# Fitting a nanobody to a DUF968 protein

A phenylalanine juts from a helix of our target, a bacterial DUF968 domain-containing protein. It offers a binder both an aromatic ring to lean against and a backbone to hydrogen-bond with.

The target sequence: MRKADKSHMNRIAEIGCILCDHLGYGRTPAHLHHIREGQGMSQRASNFLVVPLCPEHHQGNSGVHGLGEKGFYTRYKLSELDLLAMTIEKLYDNIR

The starting nanobody: QVKLEESGGGSVQTGGSLRLTCAASGRGIIIYLLGWFRQAPGKEREFVSGILILIDTPGYADSVKGRFTISRDNAKNTVDLQMNSLKPEDTAIYYCAAIVISLDPPNSRAQMYWGQGTQVTVSS

Computed backbone of the complex, before any changes:
Amino acid sequence: MRKADKSHMNRIAEIGCILCDHLGYGRTPAHLHHIREGQGMSQRASNFLVVPLCPEHHQGNSGVHGLGEKGFYTRYKLSELDLLAMTIEKLYDNIR
Amino acid sequence: QVKLEESGGGSVQTGGSLRLTCAASGRGIIIYLLGWFRQAPGKEREFVSGILILIDTPGYADSVKGRFTISRDNAKNTVDLQMNSLKPEDTAIYYCAAIVISLDPPNSRAQMYWGQGTQVTVSS
Repeated sequence: MRKADKSHMNRIAEIGCILCDHLGYGRTPAHLHHIREGQGMSQRASNFLVVPLCPEHHQGNSGVHGLGEKGFYTRYKLSELDLLAMTIEKLYDNIR
Repeated sequence: QVKLEESGGGSVQTGGSLRLTCAASGRGIIIYLLGWFRQAPGKEREFVSGILILIDTPGYADSVKGRFTISRDNAKNTVDLQMNSLKPEDTAIYYCAAIVISLDPPNSRAQMYWGQGTQVTVSS
């Protein structure tokens, strides 16, 4: 993993779960989820295409992996790209 | 609206080189990622290389690291992909792609835009 990738991923992780933040649950520890937009199911996305999600929202029954892409959108009215937009908004606010 | 225009595709022999160029145009947009995906016949589209525009940081898929180099021209919102040591496995349609952010809190959105694609063919 390149140095720049690691720095970016660390900054993303420090935001906490972006979905918990959106839902008003406060800051929670997050893992990094590689979004699959623009790629096939078996392909891994770039380390630049990551969003921070807590274990439940990442791997749990109410999360992106548990619900699948369509189920996640139905539940939250958010796509993975929407999560990315919110993540980038937080990064942009933090650096201005 | 974002418009992406690719150029530079073509045919080369194994070991050859090609340079792809993509120009992004649009008004009032924030580009998060500008780069390249590819799709070979019968395969799923995959990420190749891109630049995180806000921090000027390039990234590469493992399959192309060391052989491909992405660079950008800050003045023109263009990216170039220099593809060296090409292999038959690199044969694909290469698509310029942009992830564009519309900051409108709390309703910020992202969209992915695609170019028309350019064919790269690497023969044995």

That phenylalanine is target F48. Numbering runs sequentially along each chain, without an antibody scheme. Every structure and outcome here comes from computation, and none from laboratory measurement. Each mutant is built from and compared with the template, the best design so far.

## Around F48 and the helical face

The first mutant combines Y32F, L52F and T57S. Y32, in CDR1, hydrogen-bonds to target H8 and the F48 backbone while touching L84 and I88. In CDR2, L52 meets target H8 and F48, and T57 meets A4 and F48. The modelled interface deteriorates, and no reliable binding arrangement emerges. Losing the tyrosine hydroxyl may matter, but the mutations cannot be separated.

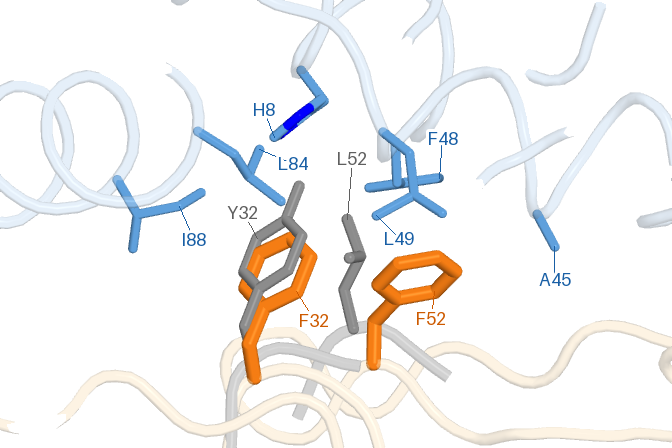
Y32F and L52F near target H8, F48 and L84, with old side chains gray, new ones orange and target residues blue. These views use one predicted model apiece and draw its polar contacts as dashes; the description keeps to bonds found in a majority of the models.

I99Y changes a CDR3 residue resting on target L84. The mutant is predicted to bind more weakly, and its placement is uncertain. Tyrosine may be too bulky for this hydrophobic spot.

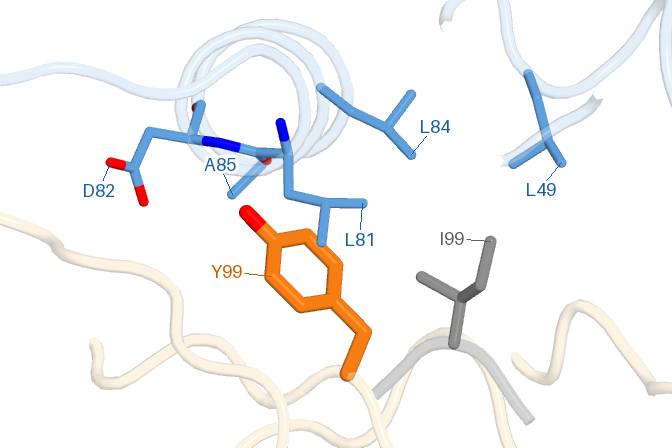
I99Y beside target L49, L81 and L84.

L52V shortens the leucine against target H8 and F48, while S108T adds a methyl to the CDR3 serine bonded to target E89. The pair comes out ahead in the prediction and becomes the template. V52 keeps F48, and T108 keeps its hydrogen bond while reaching A85. The binder shifts, bringing its I55 onto F48 and parting its Y32 from H8. Either mutation could be responsible.

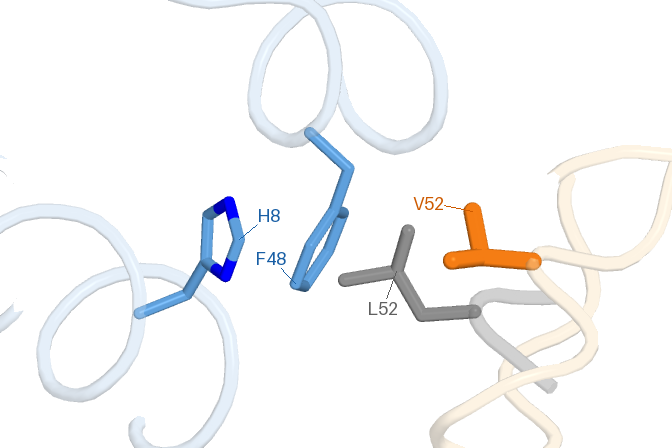
L52V beside target H8 and F48.

Next come T57F, T108S and Q111K. T57 only grazes target F48, T108 contacts A85 and E89, and Q111 brushes L81. The modelled interface improves, and all three carry forward. F57 lies against target R44, S108 retains the E89 bond, and K111 stays peripheral. Binder A110 also gains a backbone hydrogen bond to target D82, which may contribute alongside the new packing.

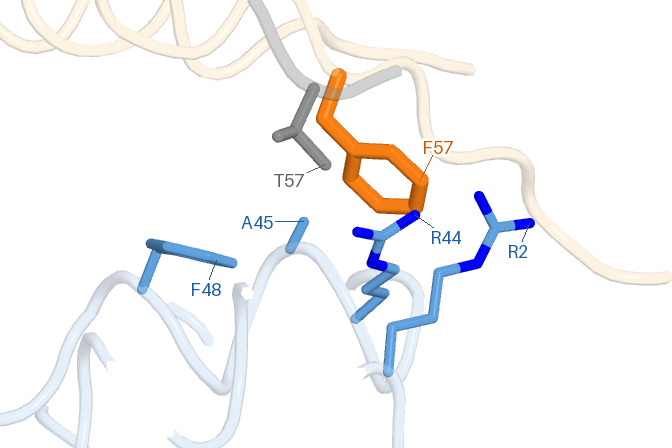
T57F near target R44, A45 and F48.

## CDR3 along L81, D82 and E89

A110I enlarges the alanine that sits on target L81 and bonds to D82. Predicted binding is much weaker, with no dependable placement. With the backbone so close to the target, there is probably little room for a branched side chain.

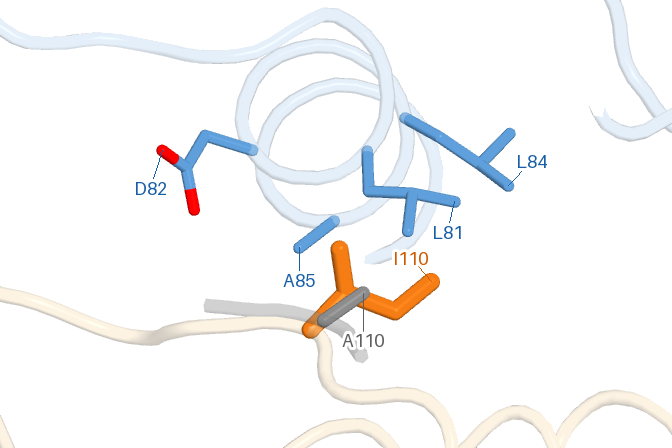
A110I against target L81, D82 and A85.

P106T replaces a proline skimming target E89, and R109G removes an arginine salt-bridged to D82. This mutant falls far behind in the prediction. Its contacts are unresolved, but the lost charge pair and a floppier loop are both plausible causes.

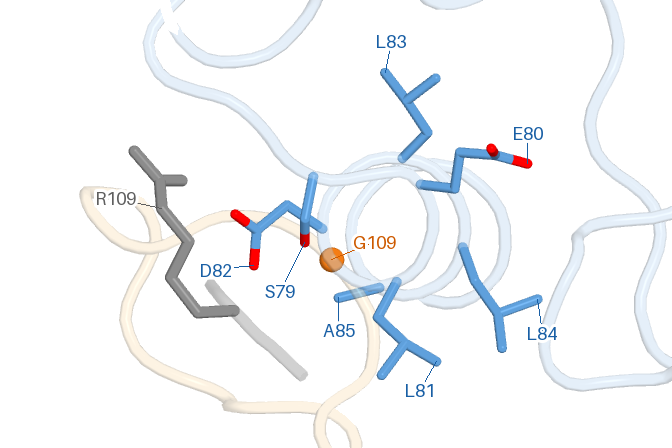
R109G near target D82, overlaid on the template's pose.

L103Q makes the leucine touching target I95 polar, while A110W puts a large ring where alanine meets L81 and D82. The modelled interface deteriorates sharply, leaving no trustworthy arrangement. Crowding at 110 would agree with A110I, though L103Q may share the blame.

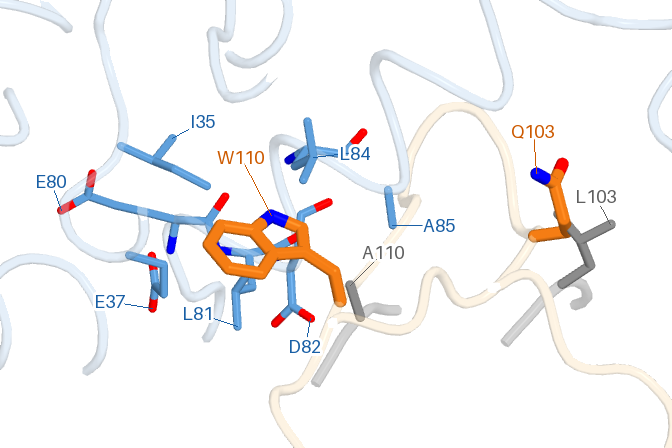
A110W and L103Q overlaid on the template's pose, with target E37, L81 and D82.

## Where CDR2 and CDR3 flank the site

F57Q, R109F and M112Q alter the ring on target R44, the salt bridge to D82, and a methionine lightly touching E37, M41 and L81. The mutant is predicted to bind far more weakly and cannot be placed with confidence. Losing R109 is again a suspect, and again it is not isolated.

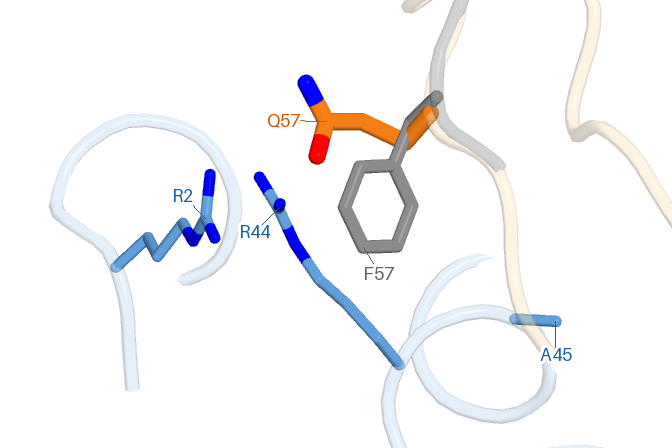
F57Q near target R2, R44 and A45, overlaid on the template's pose.

V52L and S108L put leucines in place of the valine on target F48 and the serine bonded to E89. In the prediction, the pair lands far behind. L52 regains H8 and L108 touches E89 without a hydrogen bond, while the binder shifts and its Y32 loses packing against F48 and L49. Both the missing bond and the extra bulk could hurt.

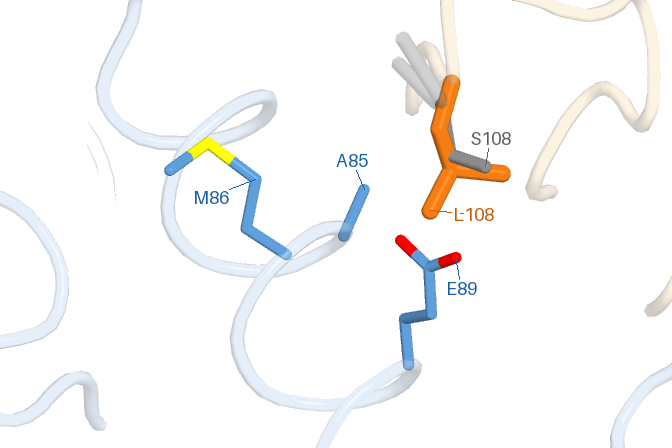
S108L beside target A85, M86 and E89.

F57T and P105V replace the ring against target R44 and the proline against E89. The modelled interface deteriorates badly. Neither new residue holds a lasting contact, and the shifted binder loses some hydrophobic packing through its Y32 and I99. Proline may help keep CDR3 in shape.

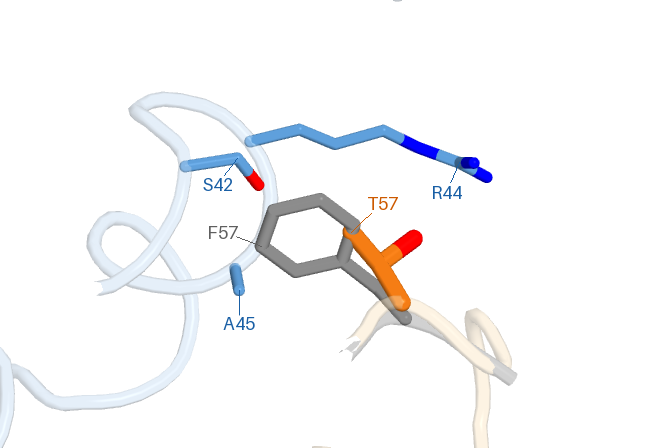
F57T near target S42 and R44, with the template overlaid on the new pose.

Y32R and F57R introduce arginines where tyrosine meets target F48, L49, L84 and I88, and where phenylalanine meets R44. Predicted binding weakens greatly, and no clear arrangement emerges. Burying one charge among hydrophobic residues and placing another beside a target arginine are both likely to be costly.

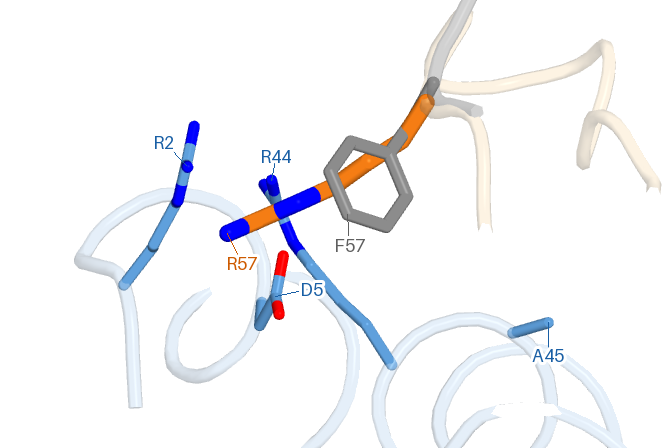
F57R near target R2, D5 and R44, overlaid on the template's pose.

F57T now comes with I101R, changing the ring on target R44 and an isoleucine on A85 and I88. The prediction is essentially level, so the template stays. The binder sits differently, with T57 on target F48 and R101 salt-bridged to E89. The new contacts may simply offset the old.

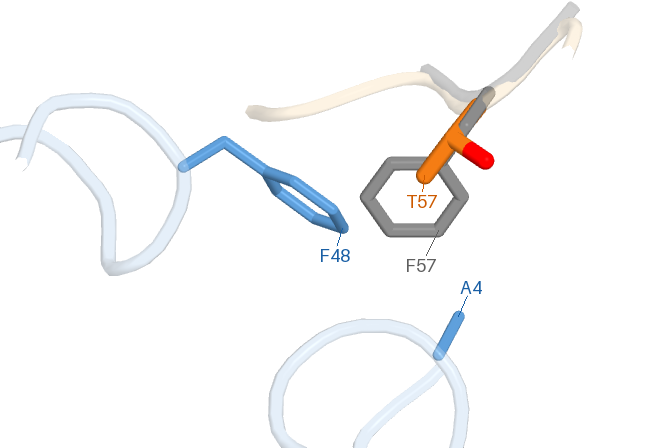
F57T near target A4 and F48, with the template overlaid on the new pose.

F57V alone trades the ring on target R44 for a small branched side chain. This mutant is predicted to bind much more tightly and becomes the template. V57 touches both R44 and F48, suggesting that a compact nonpolar group fits between them better than a ring.

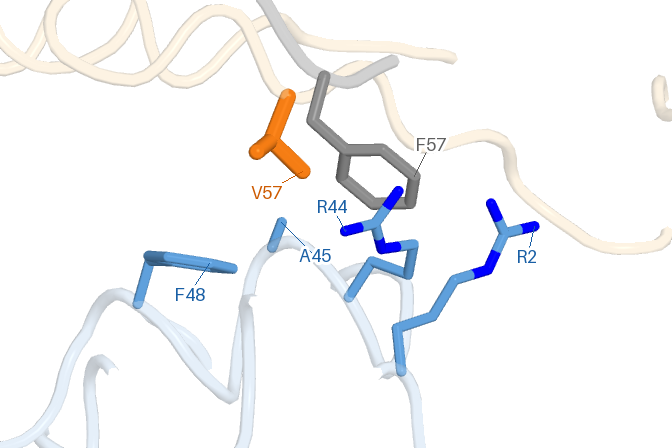
F57V beside target R44, A45 and F48.

## From the rim back to F48

L54G removes the CDR2 side chain on target Y92, and P58T replaces a proline that just reaches R44. The modelled interface deteriorates severely. The binder shifts, G54 has no stable partner, and T58 only brushes target M41 and S42. Lost packing and a looser loop could each contribute.

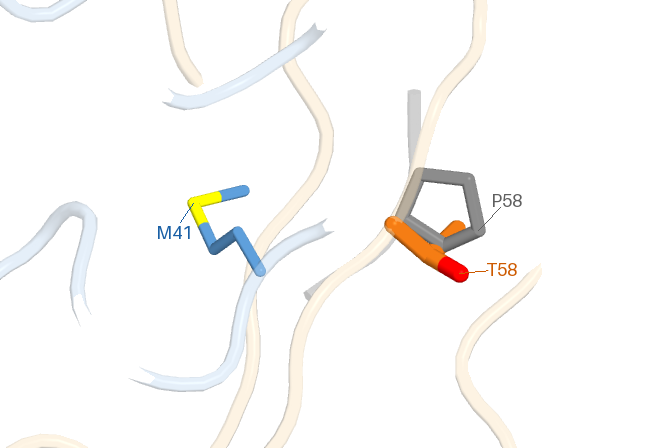
P58T near target M41, with the template overlaid on the new pose.

I101R, N107D and K111E rearrange the charges on CDR3. I101 rests on target A85 and I88, N107 has no persistent contact, and K111 grazes L81. The mutant comes out behind in the prediction. R101 again pairs with target E89 in a different binding arrangement, while D107 and E111 remain marginal. The added acids may be unwelcome near target D82 and E89.

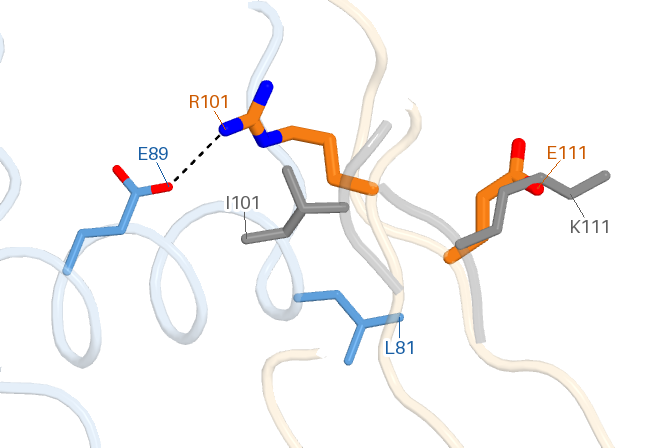
I101R and K111E near target L81 and E89, with the template overlaid on the new pose.

V52L, this time alone, lengthens the valine on target F48. Binding is predicted to be far weaker. L52 still touches F48, but binder V57 loses that contact and binder M112 leaves target E37, although binder L103 gains E89. The longer side chain probably disturbs how its neighbours settle around the ring.

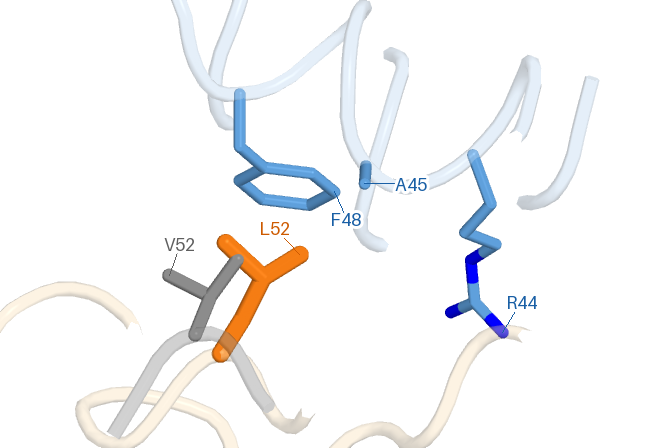
V52L beside target R44, A45 and F48.

## The whole interface

The best design is the template established by F57V. It differs from the start by L52V, T57V and Q111K, and comes out far ahead of it in the prediction, with a confidently modelled interface.

Its sequence: QVKLEESGGGSVQTGGSLRLTCAASGRGIIIYLLGWFRQAPGKEREFVSGIVILIDVPGYADSVKGRFTISRDNAKNTVDLQMNSLKPEDTAIYYCAAIVISLDPPNSRAKMYWGQGTQVTVSS

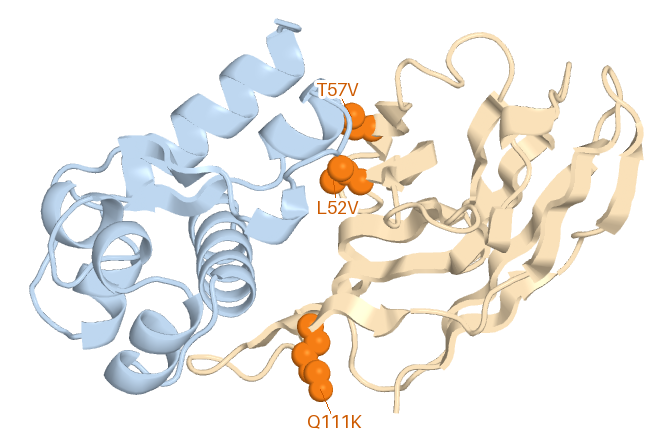
The final complex, with the target pale blue, the binder pale orange and side chains that differ from the start as orange spheres.

Around target F48, the predictions favor compact hydrophobic side chains. Single mutations support valine over leucine at binder position 52 and over phenylalanine at 57. They also favor isoleucine over tyrosine at 99 and alanine over isoleucine at 110, both against target L81.

Other preferences rest on contacts and combined mutations, so they are less certain. Binder Y32 joins a hydrogen bond to the F48 backbone with packing on L49, L84 and I88, while binder L54 and I101 cover target Y92 and the A85/I88 patch. Framework F37 and F47, never varied, cover target M41. Along the target's acidic residues, the predictions favor an arginine at 109 beside D82, and proline at 105 with a small hydroxyl side chain at 108 beside E89. They disfavor extra bulk in the snug positions, charge in place of Y32, and combinations that strip the loops of prolines and packing side chains.